Mutating a minibinder against a nicotinamide-nucleotide amidohydrolase family protein

The target is a nicotinamide-nucleotide amidohydrolase family protein from an Actinomycetes bacterium.

Target sequence: MKDVTSEMVKRVIALLRERGETLSVAESLTGGGLGAAITMIPGASEVFAGGVITYTNAAKIAQVAVSEETLKTHGAVSEECAIEMATGVQALLSTTWAISTTGVAGPDPVDDLPVGTVWIAITGAGQVAGEVAAHTLELALSGDRHSIQIGTIASAIASFERILIS

Starting minibinder: MEEQIEKAKAELKGLGFEFTIGPDGRAVASASEDWRVVVRDPNEKIKLALVRDVAEIIKEALQ

A model of the two together, with the target as the first chain:
Amino acid sequence: MKDVTSEMVKRVIALLRERGETLSVAESLTGGGLGAAITMIPGASEVFAGGVITYTNAAKIAQVAVSEETLKTHGAVSEECAIEMATGVQALLSTTWAISTTGVAGPDPVDDLPVGTVWIAITGAGQVAGEVAAHTLELALSGDRHSIQIGTIASAIASFERILIS
Amino acid sequence: MEEQIEKAKAELKGLGFEFTIGPDGRAVASASEDWRVVVRDPNEKIKLALVRDVAEIIKEALQ
């Protein structure tokens, strides 16, 4: 998993550099692991602006402007929250692209959602006129907390690479 | 698009995933061990590519 993720990050950084584009992240369940995976690759600072770890609802509201209505209506582990986390950090750090991760790493369920429920959102330059373009994925992952976090990180990076080459 | 869907289905089956298009148009790949990837994307080509790529990553996590 580490080697596959590192190779994907290398390619993502090269693509962003070639395009003159930048990336930020807003992490919940992955706890900084997505940002860490990116920064392990030399040269990441040329394209990666950084991110936030919005682990609590209060942090999501305060740092990336997730609405209280979204949290009340859909919860923190939802497509709607993932989209707002990504758009919030994109605006906060003024990056071309943003990736968000939110989900249930366990061992206990959250909001009656099973362990391994994960949402990923990717927002950026692919916007359609008059519409906010967000690419979203829902995962159902099995395994322990660590496996769920690792699978989320790898999936987020693989998804972003696919979007960049498409 | 029918051809692209059948290609994705065959590739995902080779990875151990059953592929379907859900009632709301979402692309769904699931394995017998309850691993699931659901993608919603207005671009059909990206949607099919994402579900296939992410399913492959998840399969590696199982091993």
């Amino acid at each position: 998993m580490k080697d596959v993720t590192s190779e994907m990050v290398k390619r993502v950084i090269a693509l962003l550099r070639e395009r003159g584009e930048t990336l930020s992240v807003a992490e919940s369940l992955t706890g900084g692991g997505l940002g860490a995976a990116i920064t392990m690759i030399p040269g990441a600072s040329e394209v990666f602006a950084g991110g936030v770890i919005t682990y609590t609802n209060a942090a999501k509201i305060a740092q990336v402007a997730v609405s209280e209505e979204t949290l009340k209506t859909h919860g923190a582990v939802s497509e709607e929250c993932a989209i707002e986390m990504a758009t919030g950090v994109q605006a906060l750090l003024s990056t071309t692209w943003a990736i968000s991760t939110t989900g249930v790493a366990g061992p206990d369920p959250v909001d009656d959602l099973p362990v391994g429920t994960v949402w990923i959102a990717i927002t950026g330059a692919g916007q359609v006129a008059g519409e906010v373009a967000a690419h979203t994925l829902e995962l159902a992952l099995s395994g322990d907390r660590h496996s769920i976090q690792i699978g989320t990180i790898a999936s987020a990076i693989a998804s972003f690479e696919r979007i960049l080459i498409s | 698009m029918e051809e692209q869907i059948e290609k994705a289905k065959a590739e995902l089956k080779g990875l151990g995933f059953e592929f379907t298009i859900g009632p709301d148009g979402r692309a769904v790949a699931s394995a017998s061990e309850d691993w699931r990837v659901v993608v919603r994307d207005p671009n059909e080509k990206i949607k099919l590519a994402l579900v296939r790529d992410v399913a492959e990553i998840i399969k590696e996590a199982l091993q």

None of these binders has been made or tested, so every structure and binding effect is a prediction.

1. What does A49E+V54Y do to the binder's second helix? Ala49 touches the target's Arg162, and Val54 its Leu137. The pair is expected to reduce affinity sharply, and no reliable bound structure emerges. Tyrosine may be too bulky for the space beside Leu137, though either mutation could be responsible.

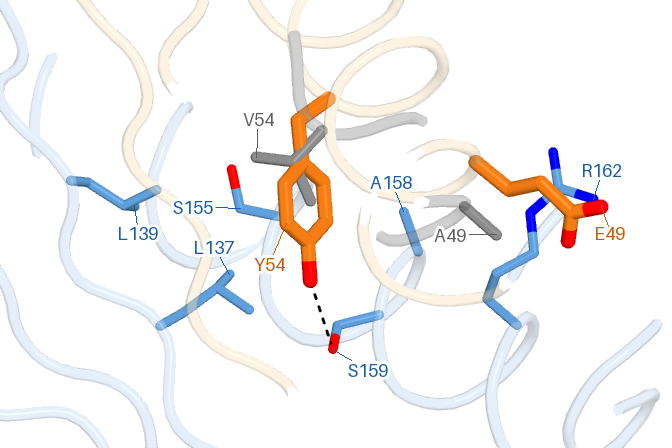
A49E+V54Y near target Leu137 and Arg162, with old side chains in gray, new ones in orange and target residues in blue. Dashes in these pictures mark polar contacts in a single prediction; the description keeps to bonds found in a majority of the models.

2. Does reversing a charge with R36E matter? Arg36, on the binder's third strand, rests against the target's Ala140 and forms a backbone hydrogen bond with it. The mutation is predicted to be neutral. Glutamate loses the packing but keeps the bond, suggesting that the backbone matters most here.

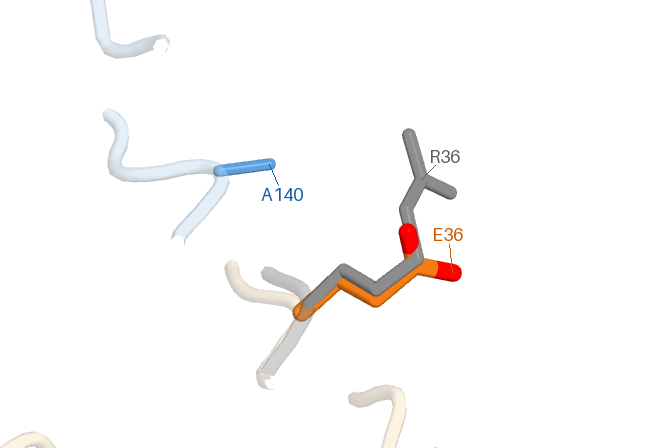
R36E beside target Ala140.

3. How does V38R+L50I fare? Val38 pairs through its backbone with the target's Glu138, while Leu50, on the second helix, contacts target Ser159 and Arg162. Computed binding goes up, and this becomes the parent sequence. Arg38 adds packing and a salt bridge with Glu138, and Ile50 also reaches the target's Leu137 and Ile163. Elsewhere, binder Arg26 gains a salt bridge with target Glu79. Charge pairing, a snugger hydrophobic fit or both could explain the gain.

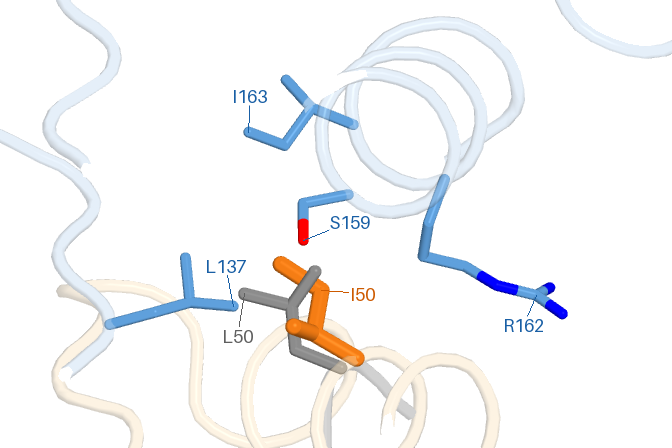
L50I among target Leu137, Ser159, Arg162 and Ile163.

4. Can I57M stand in for a branched side chain? Ile57, late in the second helix, lies against the target's Met1, Met8 and Ala154. The mutant ranks far worse. Methionine trades Met1 for target Val4 and keeps the rest, so contacts hardly explain the drop. Isoleucine's stiffer shape may suit this patch better.

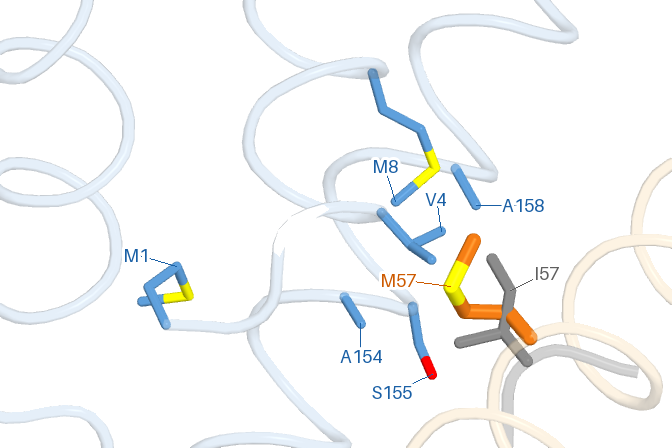
I57M with target Met1, Val4, Met8 and Ala154.

5. What happens with I50H+V54L? Both helix residues touch the target's Leu137, with Ile50 also meeting its Ser159, Arg162 and Ile163, and Val54 its Ser155. The pair is predicted to be strongly deleterious, leaving no dependable model of the complex. Histidine may be too polar here, or leucine too large. Both trials that enlarge Val54 lose ground, but neither isolates it.

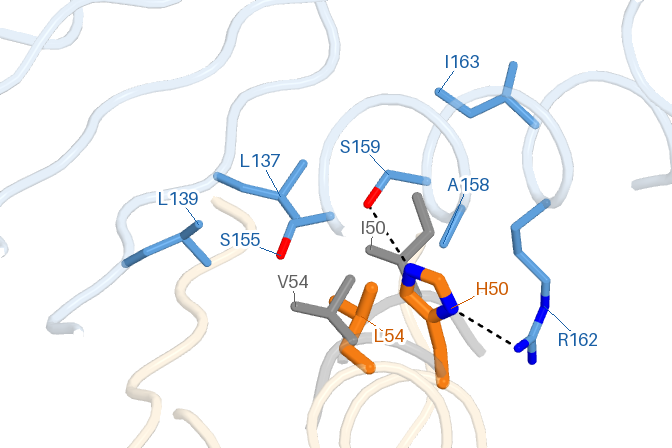
I50H+V54L facing target Leu137, Ser155, Ser159 and Ile163.

6. How does the third strand take R38I+R40K? Arg38 forms a salt bridge with the target's Glu138, and Arg40 forms one with its Glu79 plus a backbone bond to its Thr136. Computed binding falls steeply. Ile38 loses its salt bridge, while Lys40 keeps one and the backbone bonds survive. The cost could lie in the missing charge or in lysine's more limited hydrogen bonding.

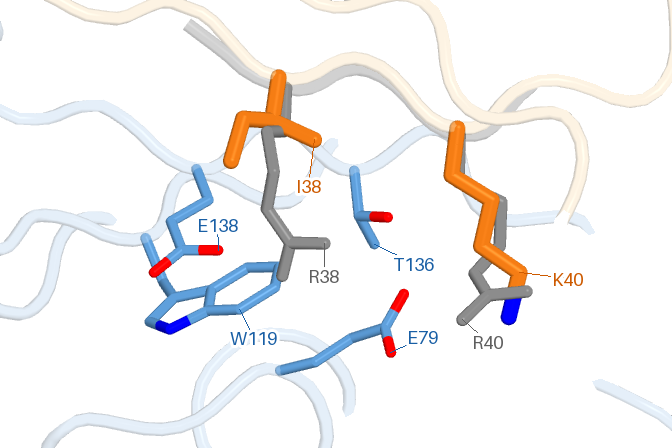
R38I+R40K with target Glu79, Thr136 and Glu138.

7. What about R40V alone? This replaces the arginine that pairs with target Glu79 and bonds to the backbone of target Thr136. A large reduction in affinity is expected. Valine keeps the backbone bond and touches the target's Trp119, but cannot form the salt bridge. Arginine's pairing with Glu79 therefore seems important, and the previous trial hints that charge alone may not suffice.

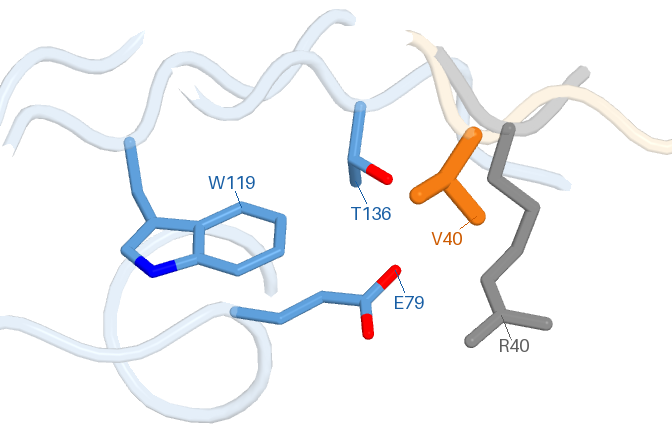
R40V near target Glu79, Trp119 and Thr136.

8. Does D34H make a difference in the loop before that strand? Asp34 only grazes the target's Ala140 and Ser142. The mutation is expected to enhance affinity and joins the parent sequence. His34 makes a backbone hydrogen bond to Ser142, perhaps because the loop settles differently without the negative charge.

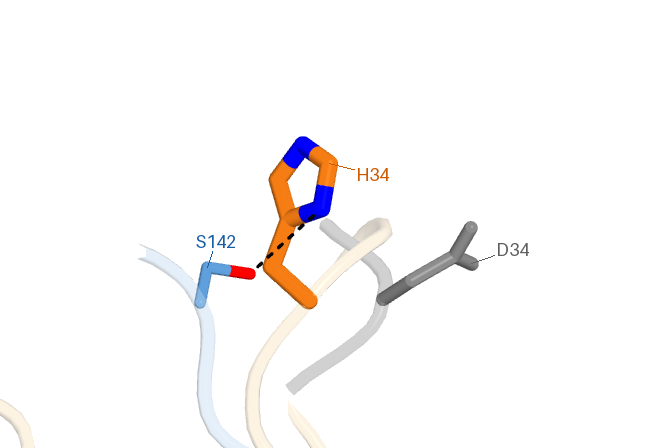
D34H beside target Ser142.

9. What follows from shrinking the next residue with W35T? In the current parent, Trp35 just brushes the target's Ala140. The mutant ranks better and becomes the parent sequence. Thr35 itself scarcely reaches target Ala140 and Ser142, and the His34 bond is absent from this model, so contacts do not explain the gain. Threonine's preference for strands may help.

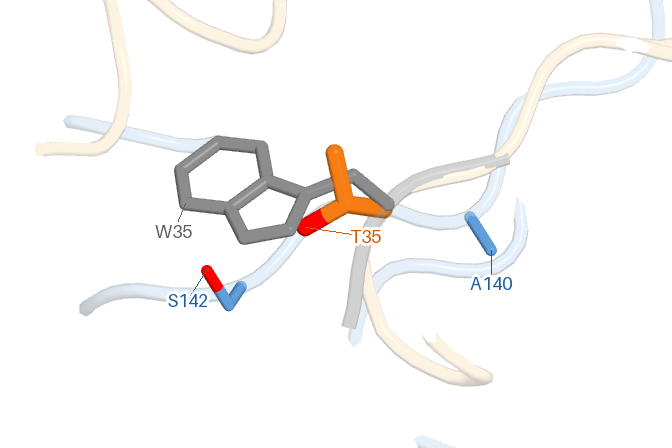
W35T near target Ala140 and Ser142.

10. What do longer side chains on the second helix bring in I46R+I58M? Ile46 touches the target's Ser166, and Ile58 its Leu141. Computed binding holds steady, so the parent stays. Met58 keeps Leu141, and Arg46 additionally reaches target Arg162 and Ile163. Binder Asp41, Ile50 and Leu62 lose some packing, which may offset the additions.

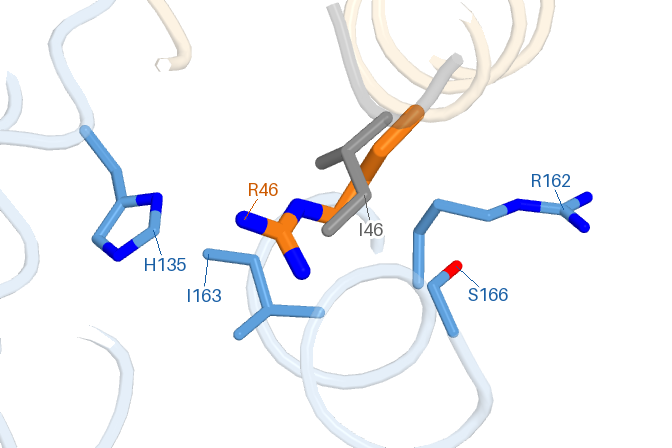
I46R with target His135, Arg162, Ile163 and Ser166.

11. Is there room for V39M? Val39, on the third strand, sits at the fringe of the target's Thr136 and Leu137. The mutation is predicted to be deleterious, even though methionine packs against target His135 and Leu137. Giving up a compact, strand-favoring valine may cost more than those contacts return.

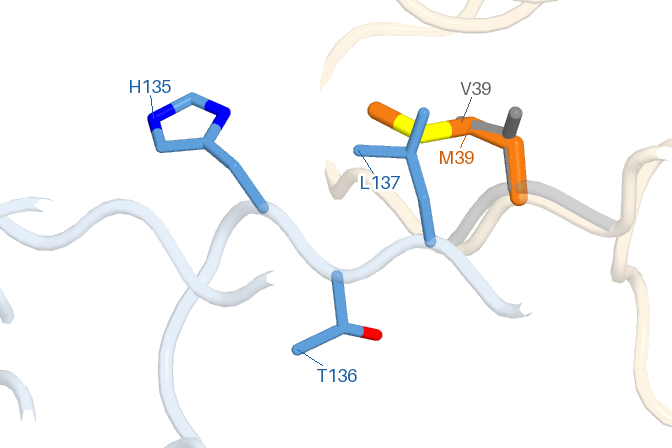
V39M along target His135, Thr136 and Leu137.

12. How does I21V+I46R compare with the parent? Ile21, on the first strand, has no lasting target contact, and Ile46 meets target Ser166. The two designs rank about equally. Val21 stays out of the interface, while Arg46 again adds target Arg162 and Ile163 as binder Asp41 and Ile50 shed some packing, apparently another even trade.

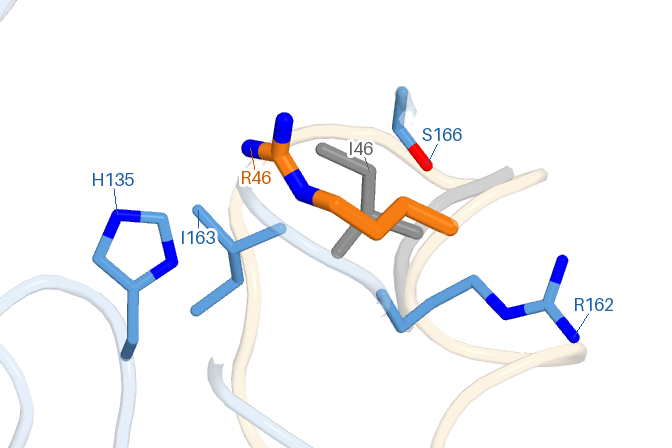
I46R from I21V+I46R, near target Arg162, Ile163 and Ser166.

13. What does I46R do by itself? Only the isoleucine against target Ser166 is replaced. No change in affinity is expected. Arginine makes the same added contacts, and binder Asp41 and Ile50 again lose some of theirs. This suggests that I58M and I21V were also close to neutral.

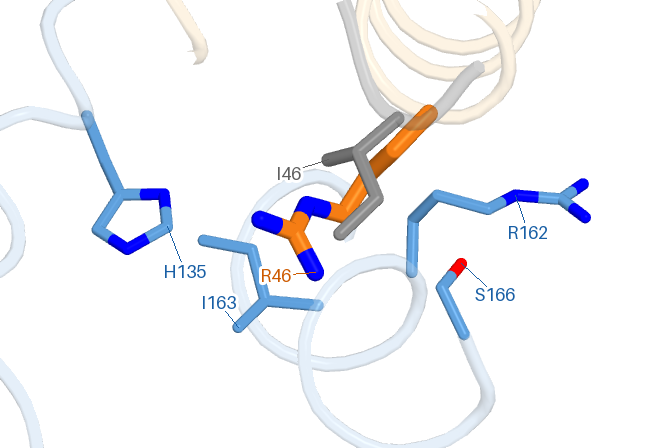
I46R alone, with target His135, Arg162, Ile163 and Ser166.

14. What is the effect of Q4E+R38T? Gln4, on the first helix, makes no consistent target contact, while Arg38 holds the salt bridge to target Glu138. The pair is predicted to be neutral and is not kept. Glu4 remains out of contact, and Thr38 retains only the backbone bond. Unless Q4E compensates, the salt bridge is dispensable, which points tentatively to L50I in trial 3 and R40K in trial 6.

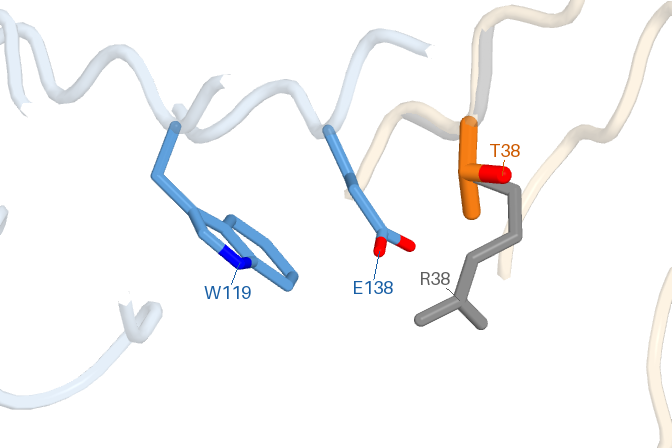
R38T near target Trp119 and Glu138.

15. Where does R38Y+D53N land? Arg38 pairs with the target's Glu138, and Asp53, on the second helix, with its Arg162. It ranks far below the parent. Both residues still touch their partners but lose their salt bridges, and binder Arg26 switches from target Glu79 to Glu138. Since threonine seems tolerated at position 38, D53N is the likelier cause, though tyrosine's bulk could contribute.

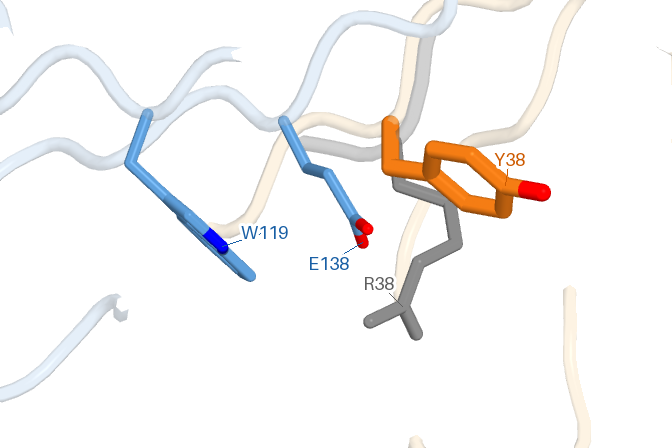
R38Y near target Trp119 and Glu138.

16. Does the charge reversal R52E register? Arg52 neighbors Asp53 on the binder's helix but has no persistent target contact. Computed binding is essentially unchanged, and the parent stays. Glutamate makes no lasting contact either, so this position probably has little say in binding.

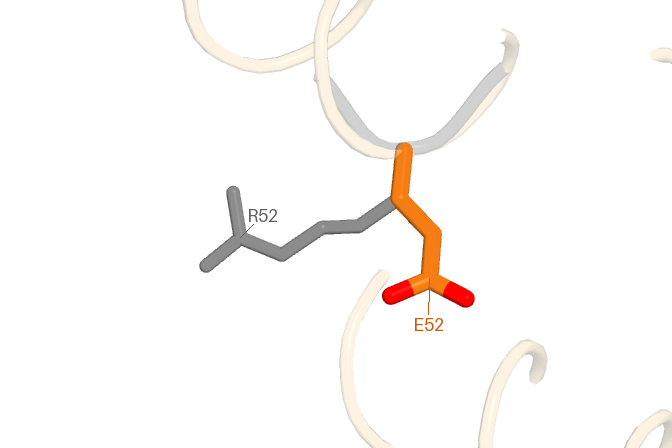
R52E, with no target residue close enough to draw.

17. How does a hydrophobic swap, D41L, play out in the loop after the third strand? Asp41 packs against the target's His135 and hydrogen-bonds to it. The mutation is expected to reduce affinity greatly. Leucine keeps the packing but loses the bond, and binder Ile50 and Val54 lose touch with target Leu137. Aspartate may anchor the loop and so help position the following helix.

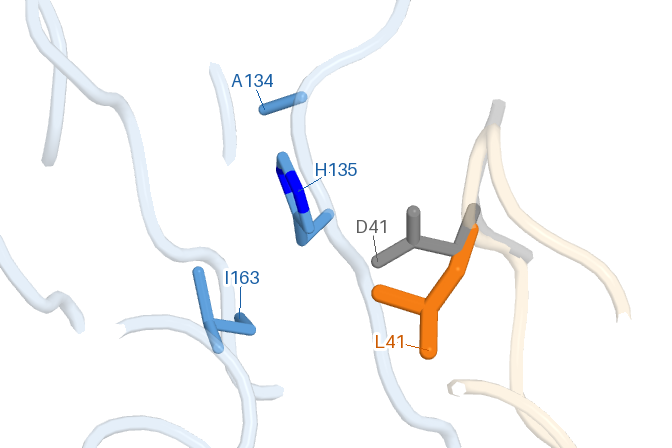
D41L with target Ala134, His135 and Ile163.

The best design overall comes from trial 9. It carries D34H+W35T+V38R+L50I and ranks far better than the start, with a confidently predicted interface.

Final sequence: MEEQIEKAKAELKGLGFEFTIGPDGRAVASASEHTRVRVRDPNEKIKLAIVRDVAEIIKEALQ

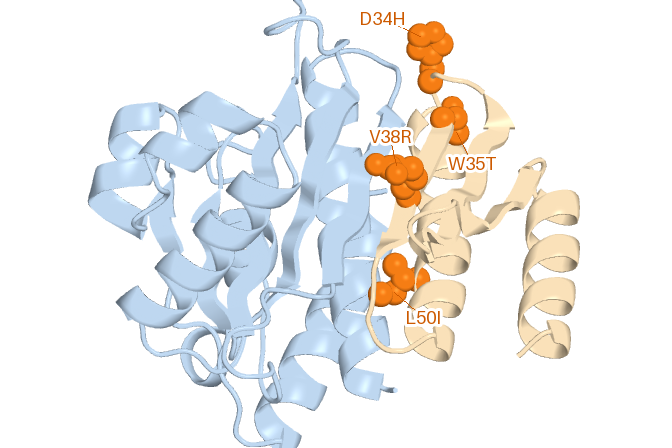
The final complex, with the target in pale blue, the binder in pale orange and the mutated side chains as orange spheres.

The predictions favor a binder whose strand pairs with the target's backbone at Thr136, Glu138 and Ala140, extended in the final model by a bond from binder His34 to target Ser142. Side chains at binder positions 36 and 38 appear to have some freedom, while threonine beats tryptophan at 35 and valine beats methionine at 39. The favored polar anchors are Arg40 for the target's Glu79, Asp41 for its His135 and, less certainly, Asp53 for its Arg162.

On the binder's helix, the models prefer compact, branched hydrophobic residues: Ile50 and Val54 against the target's Leu137, and Ile57 against its Met8 and Ala154. Positions 46, 52 and probably 58 are more forgiving. The changes to avoid are hydrophobic replacements at 40 or 41, methionine at 39 or 57 and, on the evidence of paired mutations only, histidine at 50 or a larger residue at 54. Extra contacts alone do not reliably raise computed binding.